# Editing a nanobody against a DUF6894 family protein

The target is a DUF6894 family protein from Qipengyuania, and the sequence used may be a single domain of it. Its site combines an acidic loop, hydrophobic strand residues and a neighbouring helical surface.

Target sequence: MDTSMPRYFFDLHDNFTETDDLGTELLDDPAARIAAVQFAGEVLKNEPEILEVGTLQIDARDTEGNILFTVDIRLKDRR

Starting nanobody: DVQLQASGGGSVQAGGSLRLSCVASQNISEVIPRGWYRQVPGSQRERVALISGDSTDYAGSVEGRFTISRDNAKNSIYLQMNNLKPEDSAVYYCRAFGIHLYWGQGTQVTVSS

This is the structural model for those sequences.
């Protein structure tokens, strides 16, 4: 029985890509989704202007490099 | 929390150069330093330079004058600032990447005309 927690990698995309080469051990996929959403919130709190010129995207990858899910945030001007 | 120490600031005249360093105050095996930001009091933090792997990105106002680099062995990043202008005066911060953002203490850069 494997008792180690899964490791997740969170790449940050705006007008530049910051690739997560380290990864983080989290309990499971639901925990990884929460972590990704919280990370996006932290990024936007520090740099809200990201959404004025583009979108914010976080890709969660597994140890094999497969993208498991994506958090994609955009600001739409409806005027 | 992990502490990142930004150092190398100071006062210089326009046209001068400075080199900033960002080093962890503790073991930071869980974070990777990735960027330099600057802030003038009363303003929002401005992205100056980012590095990820072999890729770099610069604010337009500093491109051609500033160079970000990384020393993987020391898990450190540097900012070489050449041809400094009064507009570059600010507190400079480094930032690391993990599933959180980690910020260093700032270092003051003052450029006099």
């Amino acid at each position: 029985m494997d008792t180690s927690m899964p490791r997740y990698f969170f790449d940050l995309h705006d007008n530049f890509t910051e690739t997560d080469d380290l990864g983080t051990e989290l309990l499971d996929d639901p925990a990884a989704r929460i972590a990704a959403v919280q990370f996006a919130g932290e990024v936007l709190k520090n740099e809200p202007e990201i959404l004025e010129v583009g979108t914010l995207q976080i890709d969660a990858r597994d140890t094999e490099g497969n993208i498991l899910f994506t958090v994609d945030i955009r600001l739409k001007d409806r005027r | 929390d992990v502490q990142l120490q930004a150092s190398g600031g100071g006062s210089v005249q326009a046209g001068g150069s400075l080199r900033l360093s960002c080093v962890a105050s503790q073991n930071i095996s869980e974070v990777i330093p990735r960027g330099w930001y600057r802030q003038v009091p009363g303003s929002q933090r401005e992205r100056v330079a980012l590095i990820s792997g072999d890729s770099t990105d610069y604010a337009g106002s500093v491109e051609g004058r500033f160079t970000i680099s990384r020393d993987n062995a020391k898990n450190s990043i540097y900012l070489q600032m050449n041809n400094l202008k009064p507009e570059d005066s600010a507190v400079y911060y480094c930032r690391a990447f993990g599933i959180h953002l980690y910020w260093g203490q700032g270092t003051q850069v003052t450029v006099s005309s």

All structures and binding outcomes described here are computed, not measured. Numbering runs sequentially along each chain and follows no antibody scheme. Each design is made from, and compared with, the template, which is the best design so far.

At the start, the binder's CDR1 meets target T19 and D21, and its CDR2 gathers around target F16. CDR3 covers target F10, L12 and F39 and reaches the helix at E42, while the binder's framework contacts target D14, N15, N46 and E47.

## The CDR loops and the aromatic residues they face

Design 1 combines S52V, I99Q and L101E and scores far below the template. Binder S52 had hydrogen-bonded to the target T19 backbone, I99 lay against target F10 and T24, and L101 against target F39, E42, V43 and N46. The variant cannot be placed reliably. A glutamate beside target E42 is plausibly unfavourable, but the edits are not separated.

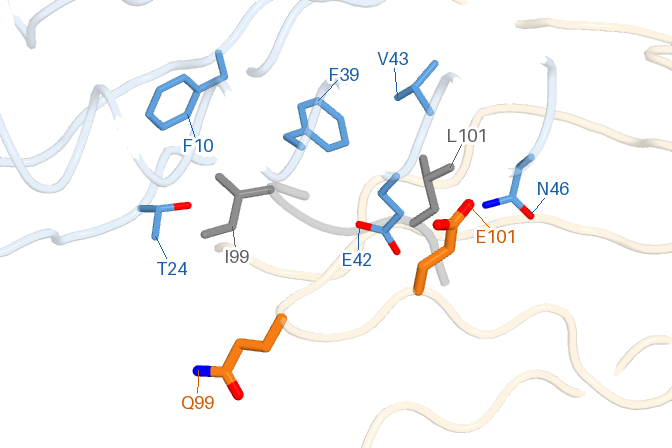
L101E and I99Q overlaid on the template's pose near target F10, F39 and E42, with old side chains gray, new ones orange and target residues blue. In every panel, a dashed line is a polar contact in that particular model; the discussion ignores those that don't recur across predictions.

Design 2, with V31I and F97L, is less likely to bind, by the model. Binder position 31 only grazes target L22 either way. Leucine at 97 retains target E18 and F39 but loses L12 and D20, so reduced coverage may explain the drop.

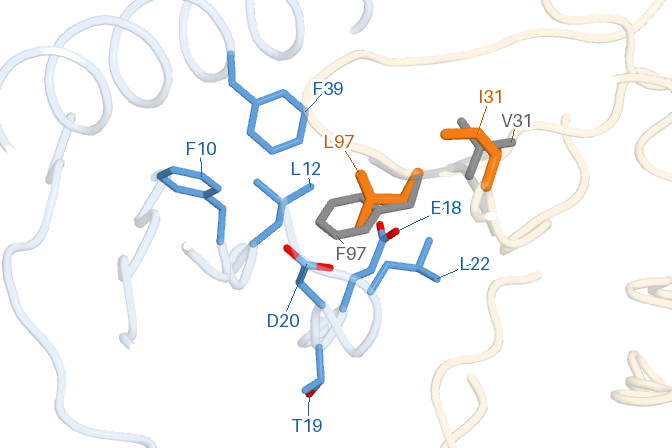
F97L and V31I with target L12, E18, D20, L22 and F39.

G98P puts design 3 far below the template. The glycine hardly touched target F39, and the variant has no dependable pose. Proline may restrict the backbone in a way that distorts CDR3.

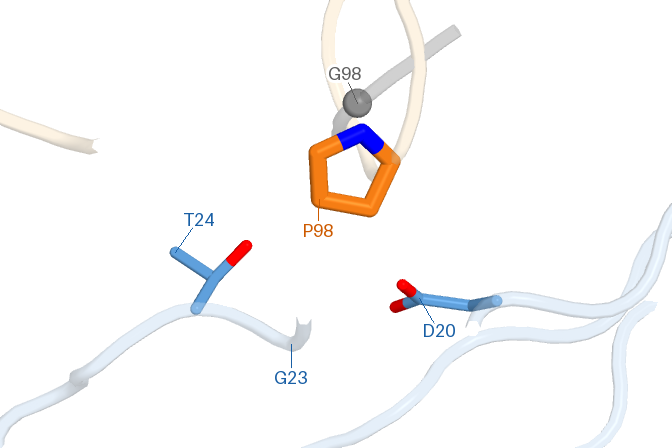
G98P beside target D20, G23 and T24.

Design 4 carries L50M and scores about level with the template. Methionine keeps the contact with target F16 and also reaches E18, without evident benefit, so the edit is not retained.

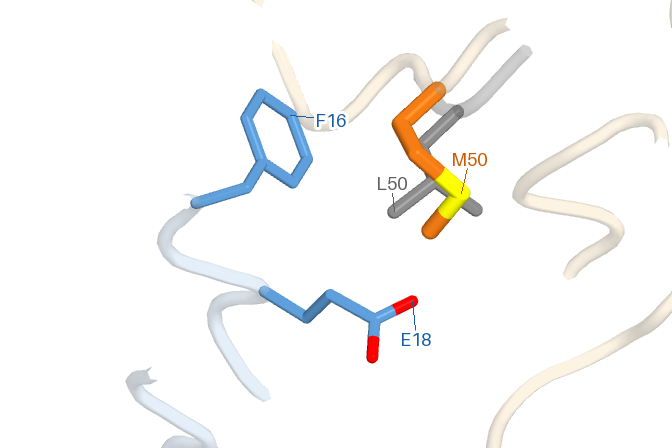
L50M with target F16 and E18.

With S52G and I99V, design 5 is much less likely to bind, by the model. Both edits trim side chains that touched the target, at F16 and T19 for the serine and at F10 and T24 for the isoleucine. No trustworthy pose emerges to show which matters.

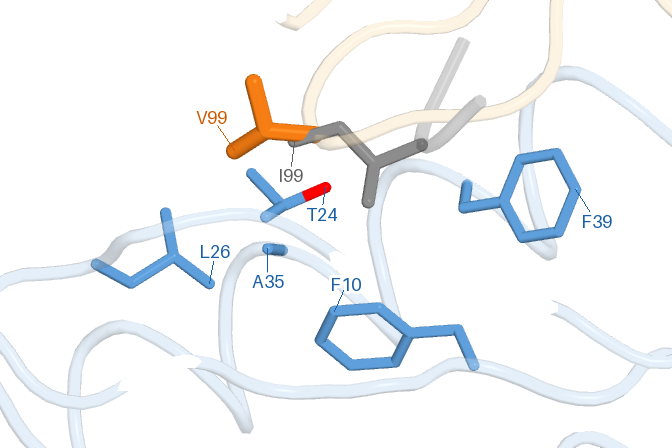
I99V among target F10, T24, A35 and F39.

## The acidic loop and its edge

Design 6 makes the single edit R34M and scores far below the template. The arginine donated a hydrogen bond to the target T19 backbone, amid acidic E18, D20 and D21. Methionine offers neither that donor nor a positive charge, which may be why no reliable pose is found.

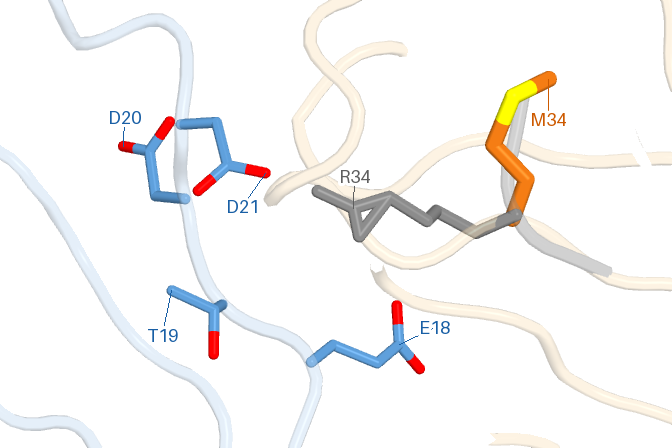
R34M overlaid on the template's pose beside target E18, T19, D20 and D21.

R34W and F97Y together leave design 7 far below the template. Tryptophan replaces the charged group at target T19 with a bulky ring, and tyrosine adds a hydroxyl where binder F97 met target L12 and F39. The new contacts are too uncertain to describe, though design 6 suggests that losing R34 could suffice.

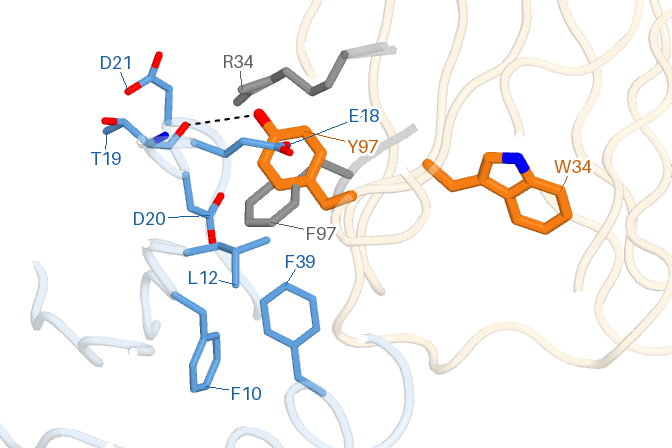
F97Y and R34W with target L12, E18, T19 and F39.

Design 8, carrying R95K, is far less likely to bind, by the model. Lysine preserves the salt bridge to target E18 and adds one to E47, while binder H100 loses its hydrogen bond to target E42. These changes hardly explain so large a drop, but positive charge alone does not appear to replace this arginine.

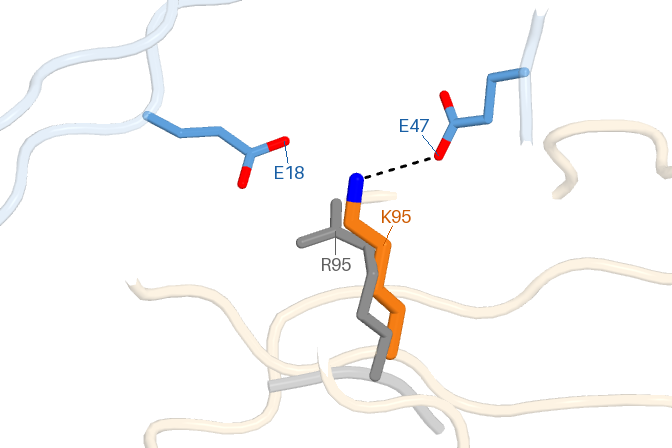
R95K with target E18 and E47.

Design 9 introduces G98N and scores above the template. Where glycine only brushed target F39, asparagine rests against L22 and hydrogen-bonds to T24. Binder I32 also gains contact with target L22, so the benefit probably comes from engaging this edge of the loop. Design 9 becomes the template.

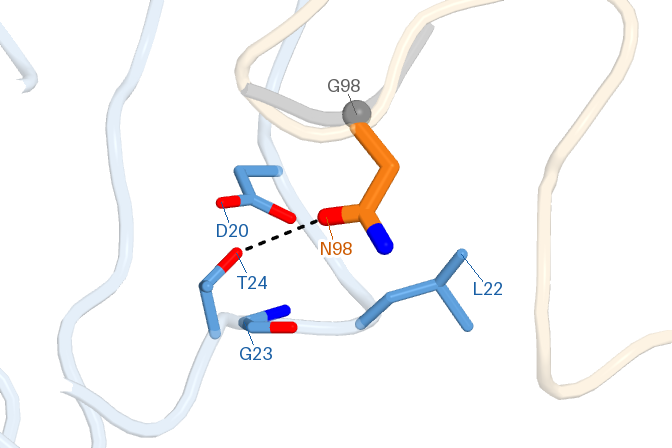
G98N beside target D20, L22, G23 and T24.

Adding R34Y, I51F and S52Y makes design 10 much less likely to bind, by the model. In the template, binder R34 and S52 both bond to the target T19 backbone, R34 also pairs with target D21, and I51 skims target F16. The variant has no credible placement; the rings may crowd the loop as well as remove its polar partners.

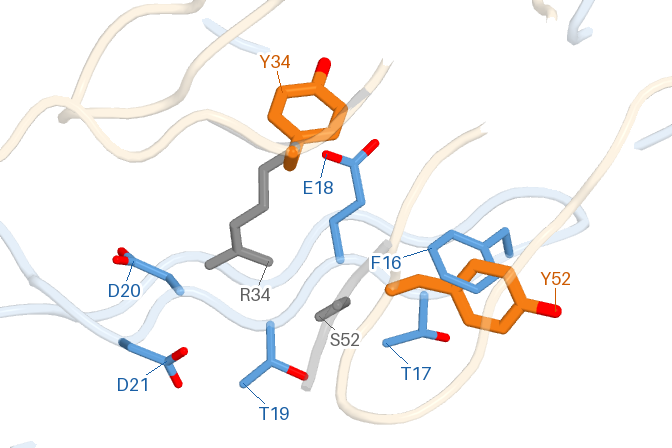
S52Y and R34Y overlaid on the template's pose near target F16, T19 and D21.

## Where the hydrophobic patch meets the loop

Design 11 combines I32Q, F97M and I99V and is more likely to bind, by the model. Binder Q32 keeps target L22 but leaves D21. M97 holds target E18 and F39 and exchanges D20 for L12, while V99 holds target F10 and F39 and exchanges A35 for T24. Less hydrophobic surface against the aspartates may help, although no edit is isolated. All three enter the template, and the tolerance of valine here casts suspicion on S52G in design 5.

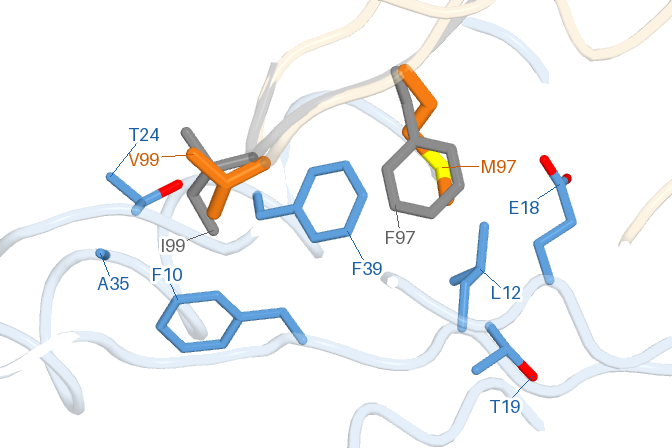
I99V and F97M with target F10, L12, E18, T24 and F39.

With L50R and N98R, design 12 scores below the template. Binder R50 keeps target F16 and adds salt bridges to D14 and E18 and a hydrogen bond to N15. Binder R98 stays on target L22 and trades the T24 bond for one to the G23 backbone, but comes close to target R7. Repulsion there, or the cost of burying R50, may outweigh the new bonds.

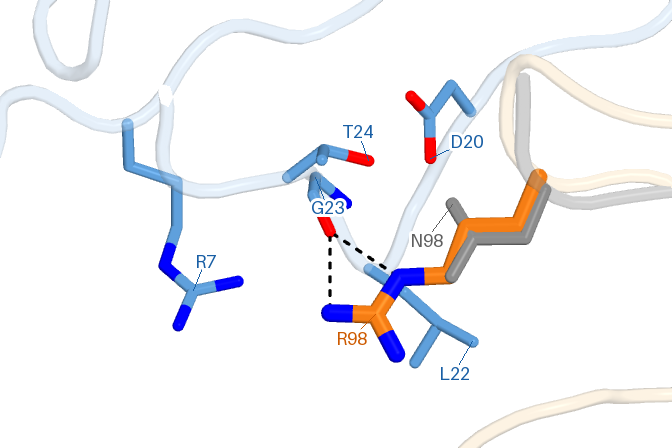
N98R near target R7, L22, G23 and T24.

The reversion V99I leaves design 13 about even with the template. Both side chains touch target F10 and F39, with isoleucine reaching A35 in place of T24. Either branched residue seems to fit, and valine stays.

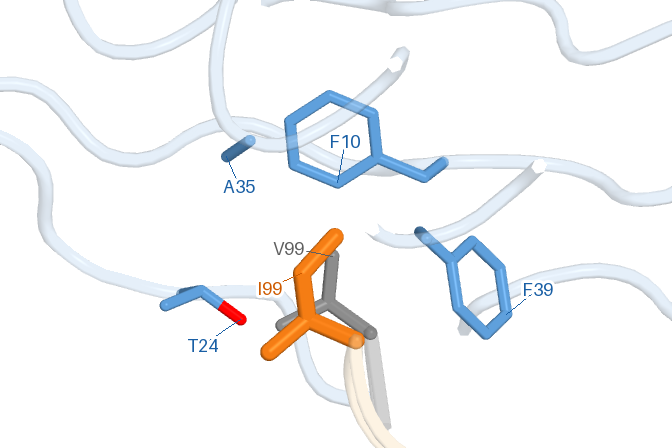
V99I among target F10, T24, A35 and F39.

Design 14 pairs L50M with M97R and scores above the template. Binder R97 gives up target L12 but keeps F39, lies along D20, forms a salt bridge with E18 and hydrogen-bonds to the F10 backbone. Binder M50 and R34 gain packing against target E18, while N98 loses its bond to target T24. Arginine plausibly suits this boundary, offering an aliphatic stem to the ring and a charged tip to the acids. Since L50M alone made little difference on an earlier template, M97R is the likelier cause. Both edits are carried forward.

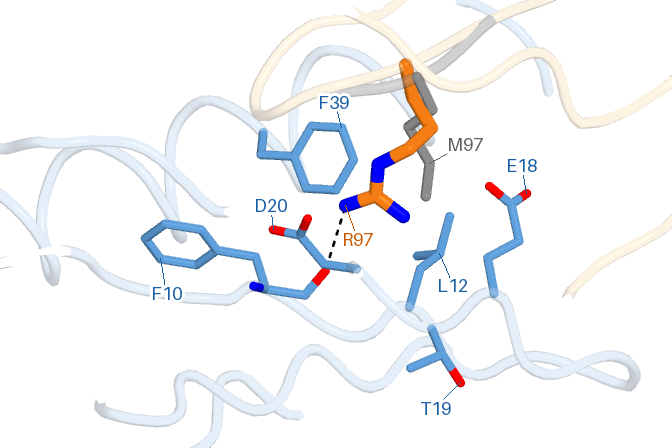
M97R with target F10, L12, E18, D20 and F39.

## The helix face and the loop contacts

Design 15, with Q32I, V99I and H100Q, is less likely to bind, by the model. Binder I32 still touches target L22, and I99 keeps target F10 while swapping T24 for F39. Binder Q100 loses the histidine's hydrogen bond and packing at target E42, and R34 loses its salt bridge to target D21. V99I was neutral earlier, so the lost polar contacts are the more plausible explanation.

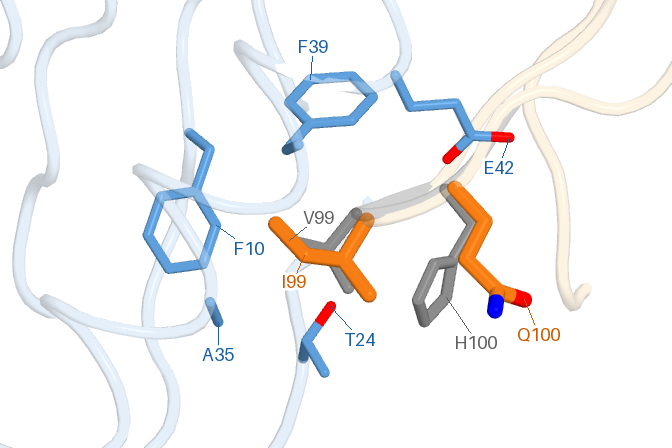
V99I and H100Q with target F10, T24, F39 and E42.

S55I, R95M and R97M place design 16 below the template. Binder I55 remains on target F16, but both edited arginines lose their salt bridges to target E18: M95 makes no lasting contact, and M97 simply rests on target L12 and E18. Binder R34 switches its salt bridge from target D21 to E18, while M50 loses target E18 and L101 loses target F39. The pattern suggests that E18 favours positive partners from CDR3.

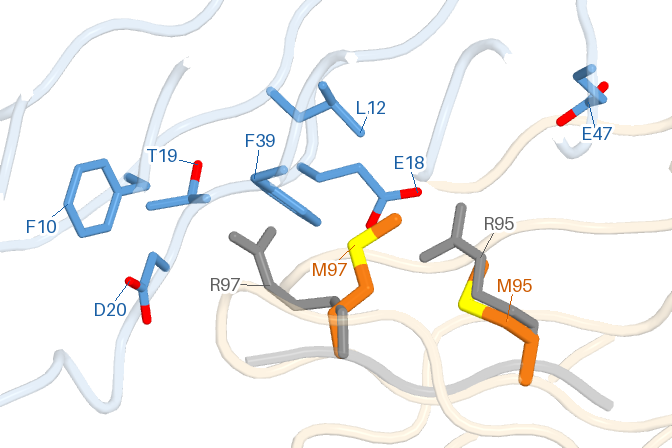
R97M and R95M with target L12, E18, D20 and F39.

Design 17 makes only L101P and is far less likely to bind, by the model. Leucine covered target F39, E42 and V43 and bonded to E42 through its backbone. Proline, which has no backbone NH, keeps just the packing on E42, and binder W103 loses its hydrogen bond to target N46. A poorer fit along the helix probably accounts for the fall.

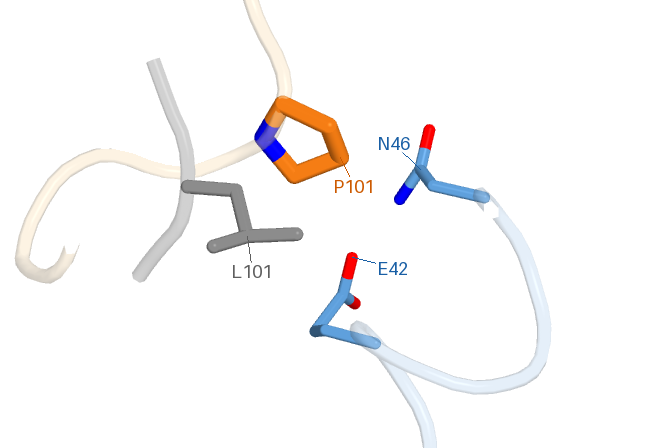
L101P beside target E42 and N46, with the old binder overlaid on the new pose.

Combining Q32K, S55L and R97N, design 18 scores far below the template. Binder K32 keeps target L22 and gains a salt bridge to D21, but L55 leaves target F16, and N97 loses the arginine's contacts and merely grazes target L22. The nanobody shifts: its R34 moves from target E18 and T19 to D20, its S52 leaves target F16, and its R47 picks up target F16 and E18. The new salt bridges apparently fail to compensate.

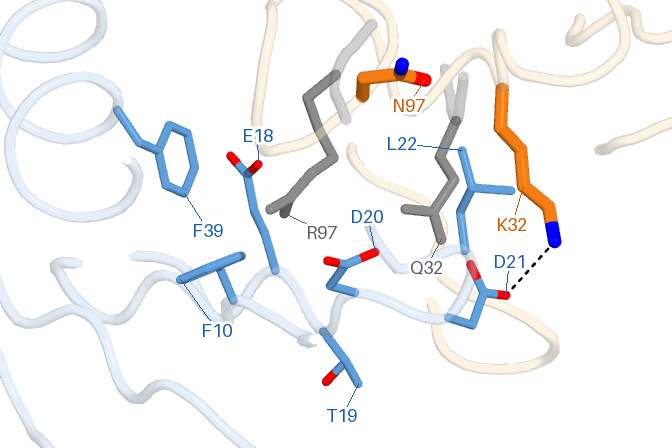
R97N and Q32K with target F10, E18, D21, L22 and F39.

Design 19, with I28M, Q32T and D57S, is about as likely to bind as the template, by the model. Binder position 28 has no persistent contact either way, T32 loosens its contact with target L22, and S57 touches target F16 as the aspartate did. These positions appear tolerant, and the template is unchanged.

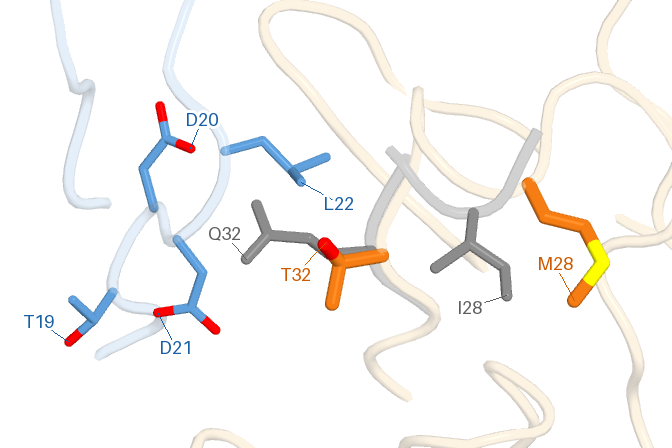
Q32T and I28M with target T19, D20, D21 and L22.

## The whole interface

Design 14 is the best overall and scores far above the starting nanobody, from which it differs by I32Q, L50M, F97R, G98N and I99V. Its interface is predicted with confidence.

Final nanobody: DVQLQASGGGSVQAGGSLRLSCVASQNISEVQPRGWYRQVPGSQRERVAMISGDSTDYAGSVEGRFTISRDNAKNSIYLQMNNLKPEDSAVYYCRARNVHLYWGQGTQVTVSS

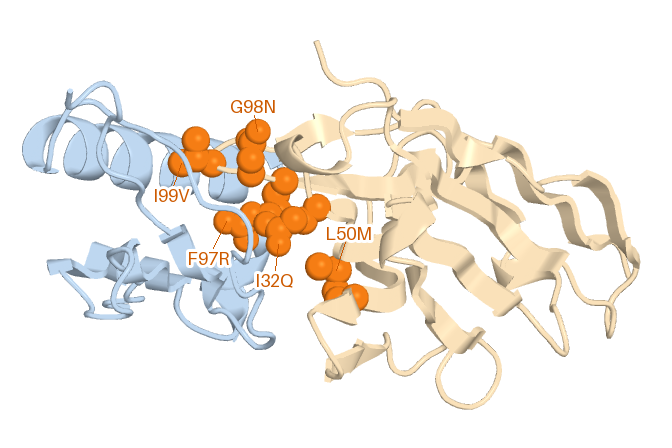
The final complex, with the target pale blue, the binder pale orange and side chains that differ from the start as orange spheres.

Along the target's acidic loop, the predictions favour arginine at binder positions 34, 95 and probably 97. R34 engages target T19 and D21, while R95 and R97 pair with target E18. Against the hydrophobic patch and helix, they favour valine or isoleucine at binder 99, leucine with its backbone NH at 101 and, less certainly, histidine at 100 facing target E42.

Around target F16, the favoured designs keep a small serine at binder 52 and leucine or methionine at 50. Asparagine is preferred at binder 98, although its bond to target T24 does not persist, and positions 28, 32 and 57 seem to allow variation. Binder framework residues Y37, Q44, R45, R47 and W103 complete the interface but are untested by edits.

The predictions argue against proline at binder 98 or 101, hydrophobic or aromatic replacements for R34, lysine at 95, and possibly a positive charge near target R7. They also suggest that extra salt bridges are no assurance of improvement when established contacts are lost.